Reading a nanobody interface on YqfC

A tyrosine, with its broad ring and polar tip, stands out on one strand of this site on YqfC, a sporulation protein from Eubacteriales. Here a nanobody is modelled against that site and altered step by step. Every structure and binding outcome is a computed prediction, and none comes from an assay.

Target sequence: MNKAETARSLGLPKDVVFGMPVINITGDMQVVVQNFKSIVSYETTEVRLTTKKGCVGIKGKCLEIEYLDDDQIQIKGIICLVEYENHNRQK

Starting nanobody: QVQLVESGGGLVQPGGRLRLSCAASGFTSSIKLRQWYRQSPGTERELVAAIFIRSGSTDYGDSVKGRFTISRDNAKTTVYLEMNSLKPEDTATYYCSAVTRRGFYWGRGTQVTVSS

Structure prediction before any mutation:
């Protein structure tokens, strides 16, 4: 069974089958992350998530979770930095 | 007022089994996500397991996949961690956590020791 056929048989988009996090940033006001695994920490200055590809950190001010389910998390506030932690491409 | 209370920890031999429980009380916002973390002395807390309360979807840390199972009761106030094929490296304080729109909450932890 090929990759496209597997994705269709499960009713999932291809990016879900491949496990990649999808990060959408709207200005400095919102970050939406799809395909995350869990939440490591949630404070007004930092939200940290785990994904198949490592930990994602969202830093800023007045951060709050606007929406959360097993598909996505939507974080609003003043967004200063979005980074992949410990997934660094060296040199 | 908000409380997460772990129970079920203890001393067990390698290859043994334990079941941890975490009861939630006092929450005024709906809990979206329940998690188990663990911490050994000198290390940072590491994700063990997670369950999304509405859908029942689960996820696990790499070191425990296939050995541990997170679940919840029908009332969705208590979550469990079934721990099988325990190893000395599983020795740690196990913490449950809960995530709501308003915050991130930790329990006090329960000790699991795997030793002969």

Numbering runs sequentially along each chain, without an antibody numbering scheme. The tyrosine is the target's Y42, on a strand that also carries K37, S38, I39, V40 and S41. The target's L68, D69 and D70 form another part of the site. Each variant is made from the working design, the best so far, and compared with it.

1. What does F104V do in the binder's CDR3? Prediction: it binds far worse. The phenylalanine rests against the target's I39 and Y42, and with valine the model finds no reliable way to seat the nanobody. The shorter side chain may fill this space poorly.

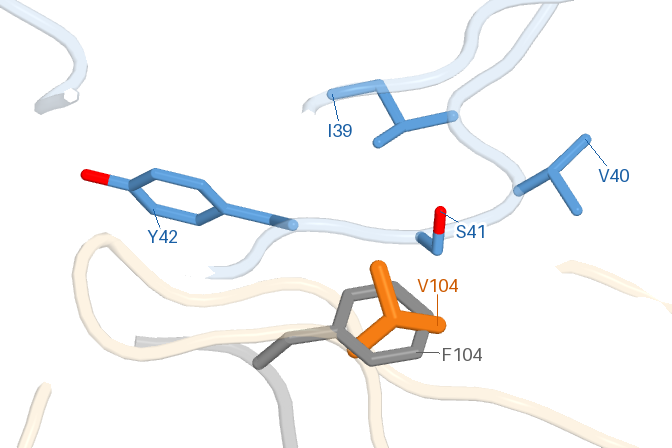
F104V beside target I39, V40, S41 and Y42, with the old side chain gray, the new one orange and target residues blue. Only one of the repeated predictions is pictured each time, with dashes for its possible hydrogen bonds; some don't hold up in repeat predictions, and the text doesn't count them.

2. How does G103N, one position earlier, fare? Prediction: binding is about the same. Glycine and asparagine both only graze the target's Y42. Elsewhere, the backbone of binder Y60 gains a hydrogen bond to target K37, and binder R102 forms a salt bridge with target E64. Neither brings a net benefit, and glycine stays.

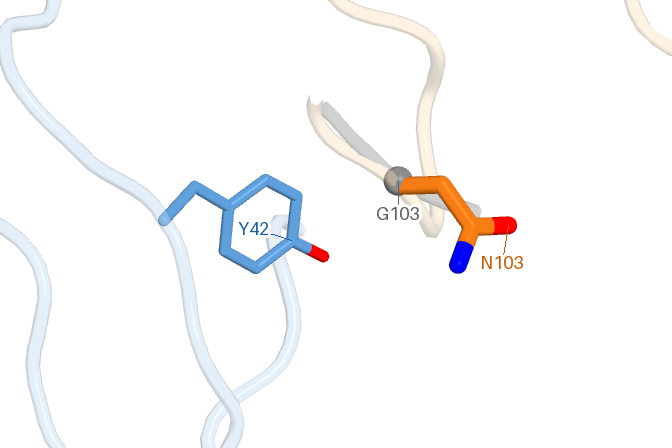
G103N near target Y42.

3. What follows from S57K in CDR2? Prediction: the variant binds better. Serine hydrogen-bonds to the target's D70 and packs against it. Lysine keeps the packing and bonds to that residue's backbone, while binder R101 gains a hydrogen bond to the backbone of target E66. A long, positive side chain plausibly suits this acidic spot, although no salt bridge appears. K57 enters the working design.

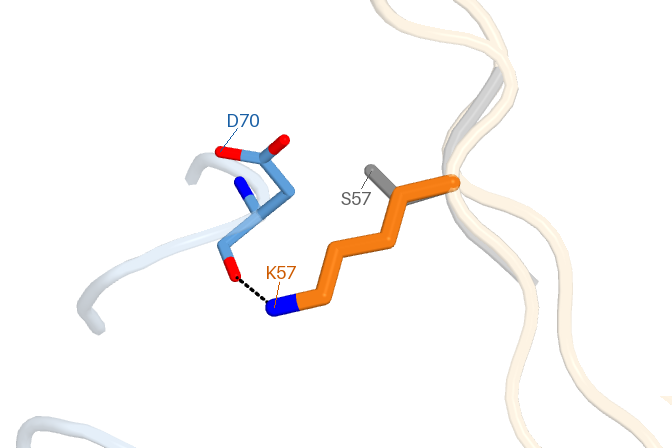
S57K with target D70.

4. And S55P, in the same loop? Prediction: far worse binding. The serine hydrogen-bonds to the target's D70, whereas the proline variant yields no dependable complex. Proline has no hydroxyl or backbone NH to donate a bond, and its ring restricts the backbone, so it could disturb both the contact and the loop.

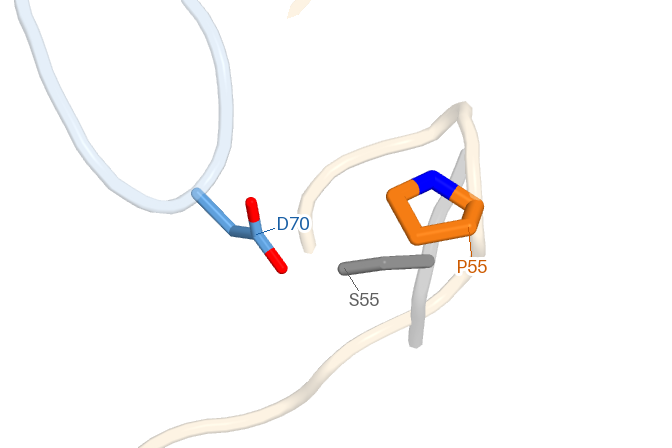
S55P with target D70.

5. What happens with F104R in CDR3? Prediction: this variant binds far worse. In the working design, phenylalanine lies along the target's I39, V40, S41 and Y42. With arginine, no convincing binding arrangement emerges. A charged group is probably a poor match for this largely nonpolar patch, even on a long side chain.

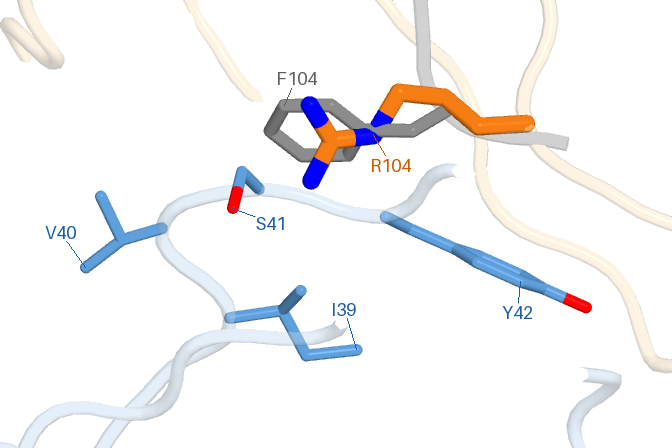
F104R alongside target I39, V40, S41 and Y42.

6. Where does S55G leave CDR2? Prediction: it binds worse. The serine's hydrogen bond to target D70 disappears, and glycine makes no lasting contact in its place. Taken with the proline result, this suggests that the hydroxyl is useful, though glycine's extra flexibility may also cost something. Serine stays.

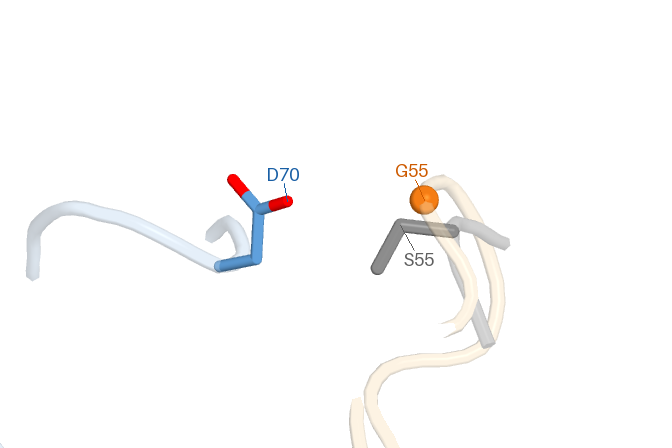
S55G next to target D70.

7. What is the effect of R101T in CDR3? Prediction: binding is better. Both residues hydrogen-bond to the target's Y42 through their own backbone. Arginine also bonds to the backbone of target E66, a contact that threonine exchanges for packing against target I65. A compact side chain on a nonpolar neighbor may be worth more than a flexible one reaching for a polar partner. T101 is carried forward.

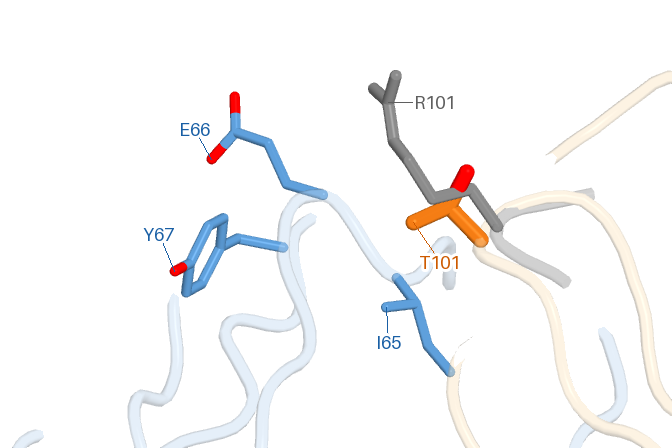
R101T with target I65, E66 and Y67.

8. How does the binder respond to L33R in CDR1? Prediction: it binds far worse. Leucine sits against the target's I39, a pairing of two hydrocarbon side chains. With arginine, the model cannot place the nanobody with confidence. The likely difficulty is bringing a bulky, charged group against a surface that cannot satisfy it.

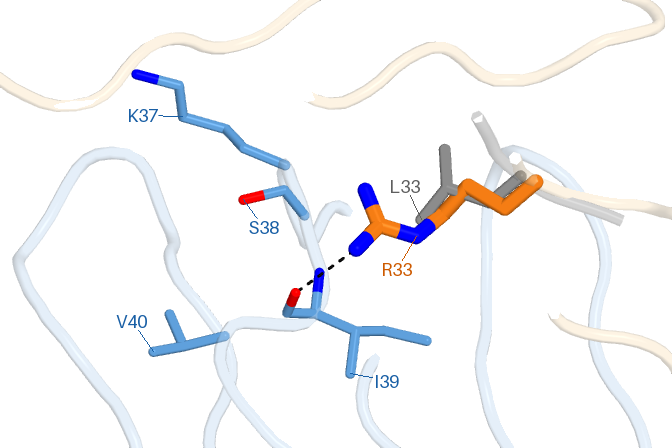
L33R facing target K37, S38, I39 and V40.

9. What about L33I in CDR1 together with F52A in CDR2? Prediction: the pair binds far worse. Binder residue 33 moves from target I39 to F36. At position 52, phenylalanine covers target F36, D69 and D70, but alanine reaches only D70.

The whole nanobody shifts: its L47 moves from target S38 to V40, its D59 picks up S38, and its T101 loses the backbone bond to target Y42. Removing the ring could explain the slide, but neither replacement is tried alone, so the blame cannot be assigned.

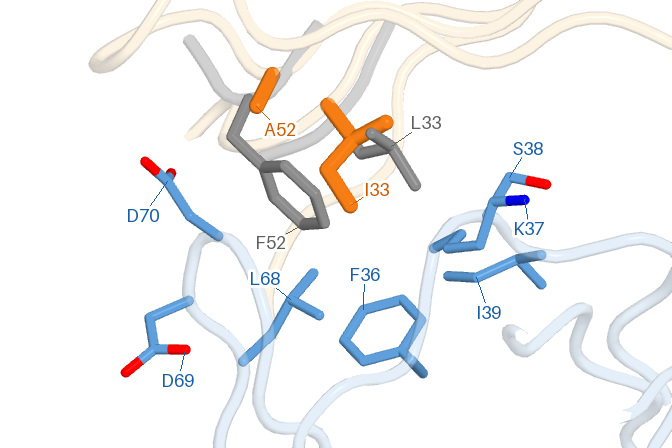
F52A and L33I among target F36, K37, S38, I39, L68, D69 and D70.

10. What comes of pairing F52W in CDR2 with F104L in CDR3? Prediction: this combination binds better. Tryptophan keeps the contacts with target F36, D69 and D70 and extends to L68. Leucine holds on to target S41 and Y42 while giving up I39 and V40.

In the framework, binder Y37 gains packing against target S38 and a hydrogen bond to T50, and binder L47 meets target K37. This variant alone cannot show which replacement helps. Both join the working design.

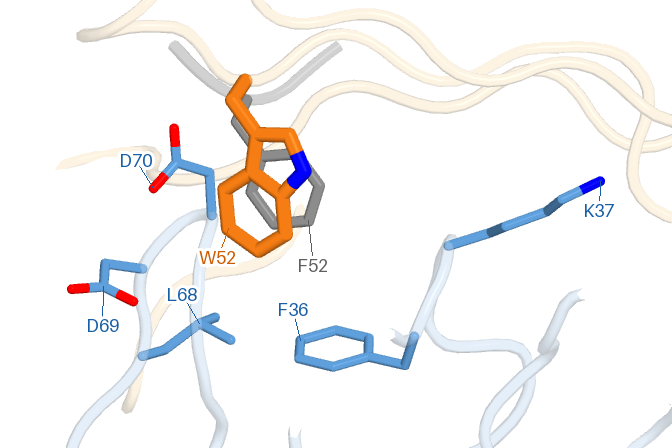
F52W with target F36, K37, L68, D69 and D70.

11. How do K57R in CDR2 and V99N in CDR3 fare together? Prediction: far worse. Arginine preserves the bond to the backbone of target D70 but loses lysine's packing there. Valine touches target I39 and L68, while asparagine retains only I39. Binder Y37 also loses its contacts with target S38 and T50, and binder L47 leaves T50. Either replacement could be responsible on this evidence.

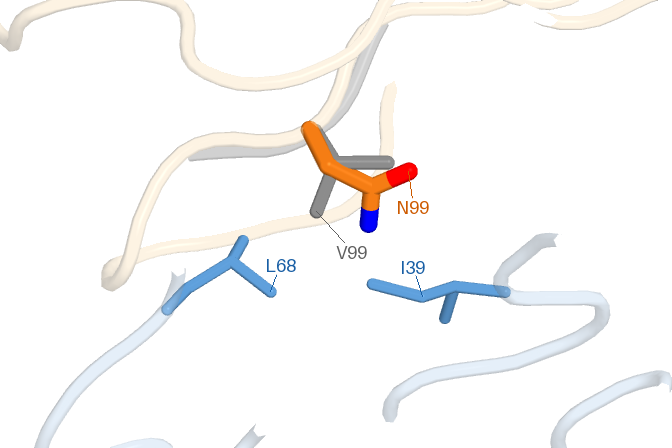
V99N with target I39 and L68.

12. What does V99N do by itself? Prediction: it also binds far worse. The contact with target L68 disappears again, along with the same framework contacts. This replacement is therefore enough for a large loss, and the effect of K57R alone remains unknown. A polar amide probably sits badly between the target's nonpolar I39 and L68. Valine stays.

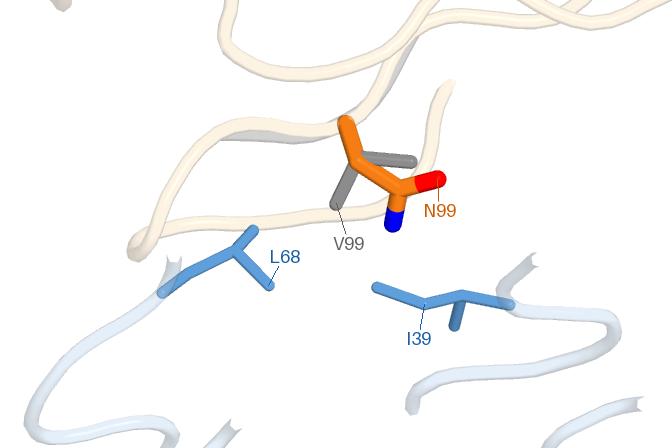
V99N near target I39 and L68.

13. What if W52F returns phenylalanine to CDR2? Prediction: binding is essentially unchanged. The smaller ring loses target L68 but still covers F36, D69 and D70. Binder Y37 and L47 lose their contacts with target T50, binder S55 regains packing against D70, and binder K65 comes near the like-charged target K37.

Since either ring serves, the gain in variant 10 most likely comes from F104L. The working design keeps W52.

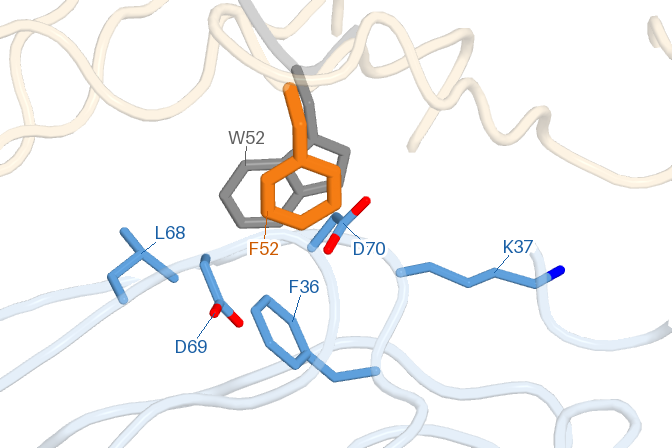
W52F with target F36, K37, L68, D69 and D70.

14. How does L104V play out in CDR3? Prediction: it binds far worse. Valine touches the target's S41 and Y42, as leucine does, and even adds I39, so the contacts do not explain the loss. Valine has now fared badly here in two backgrounds. Its shorter reach, or its branching next to the backbone, may fit less well than leucine or phenylalanine.

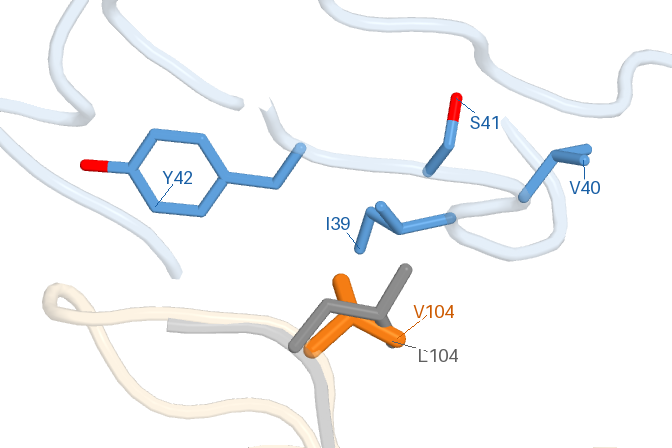
L104V alongside target I39, V40, S41 and Y42.

15. What does G103M do in the same loop? Prediction: there is no appreciable change. Methionine, like glycine, only brushes the target's Y42. With both a polar and a nonpolar replacement making little difference, this position appears to lie at the margin of the interface. Glycine remains.

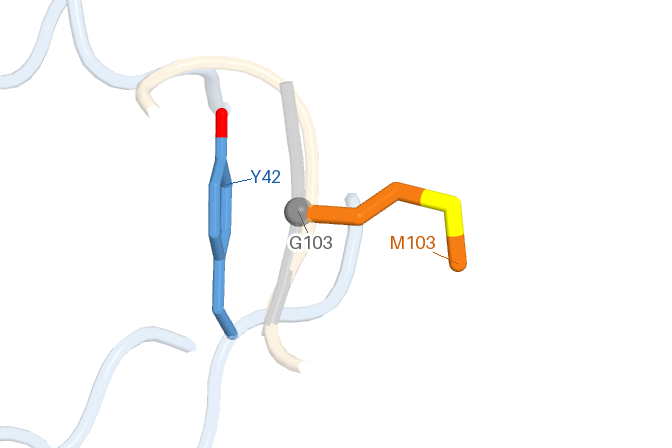
G103M near target Y42.

16. What is the effect of Q35T in CDR1? Prediction: it binds about as well. Glutamine packs against the target's I39 and hydrogen-bonds to its backbone, whereas the shorter threonine packs against and bonds to target S38. Binder Y37 and L47 lose their contacts with S38, while binder L33 gains one and binder L104 reaches target V40. These exchanges seem to cancel, and glutamine stays.

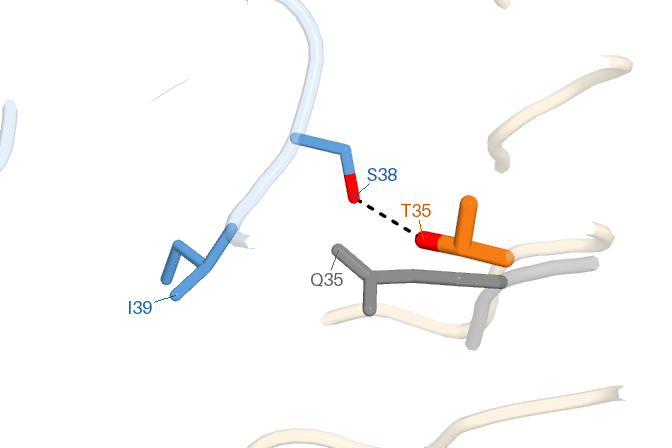
Q35T with target S38 and I39.

The best design overall is variant 10, which carries F52W, S57K, R101T and F104L. It is predicted to bind far better than the starting nanobody, and its interface is modelled with confidence.

Final nanobody: QVQLVESGGGLVQPGGRLRLSCAASGFTSSIKLRQWYRQSPGTERELVAAIWIRSGKTDYGDSVKGRFTISRDNAKTTVYLEMNSLKPEDTATYYCSAVTTRGLYWGRGTQVTVSS

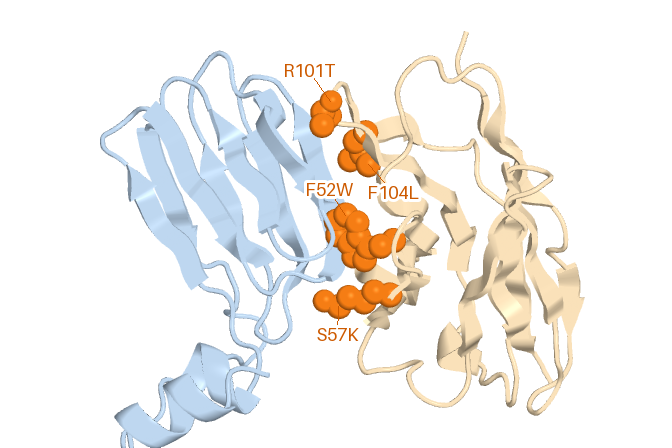
The whole final complex, with the target pale blue, the binder pale orange and side chains that differ from the start as orange spheres.

So what does this target want from a binder? Along its I39 to Y42 strand, the predictions favor nonpolar side chains of the right shape. That means binder L33 against target I39, binder V99 between target I39 and L68, and binder L104 against target S41 and Y42. Binder position 101 does well with a compact threonine, which packs against target I65 while its backbone bonds to Y42.

Around the target's D70, the predictions favor an aromatic ring at binder position 52, either tryptophan or phenylalanine, with serine at 55 and lysine at 57 supplying hydrogen bonds. The framework contributes too, with binder Y37 and L47 lying against the target's strands and binder D62 and E44 forming salt bridges with target K37 and R48, although none of these is varied.

Binder position 103 tolerates both replacements tried, and position 35 accepts threonine as well as glutamine. The predictions argue against arginine at binder positions 33 and 104, valine at 104, asparagine at 99, proline or glycine at 55, and the combination of isoleucine at 33 with alanine at 52.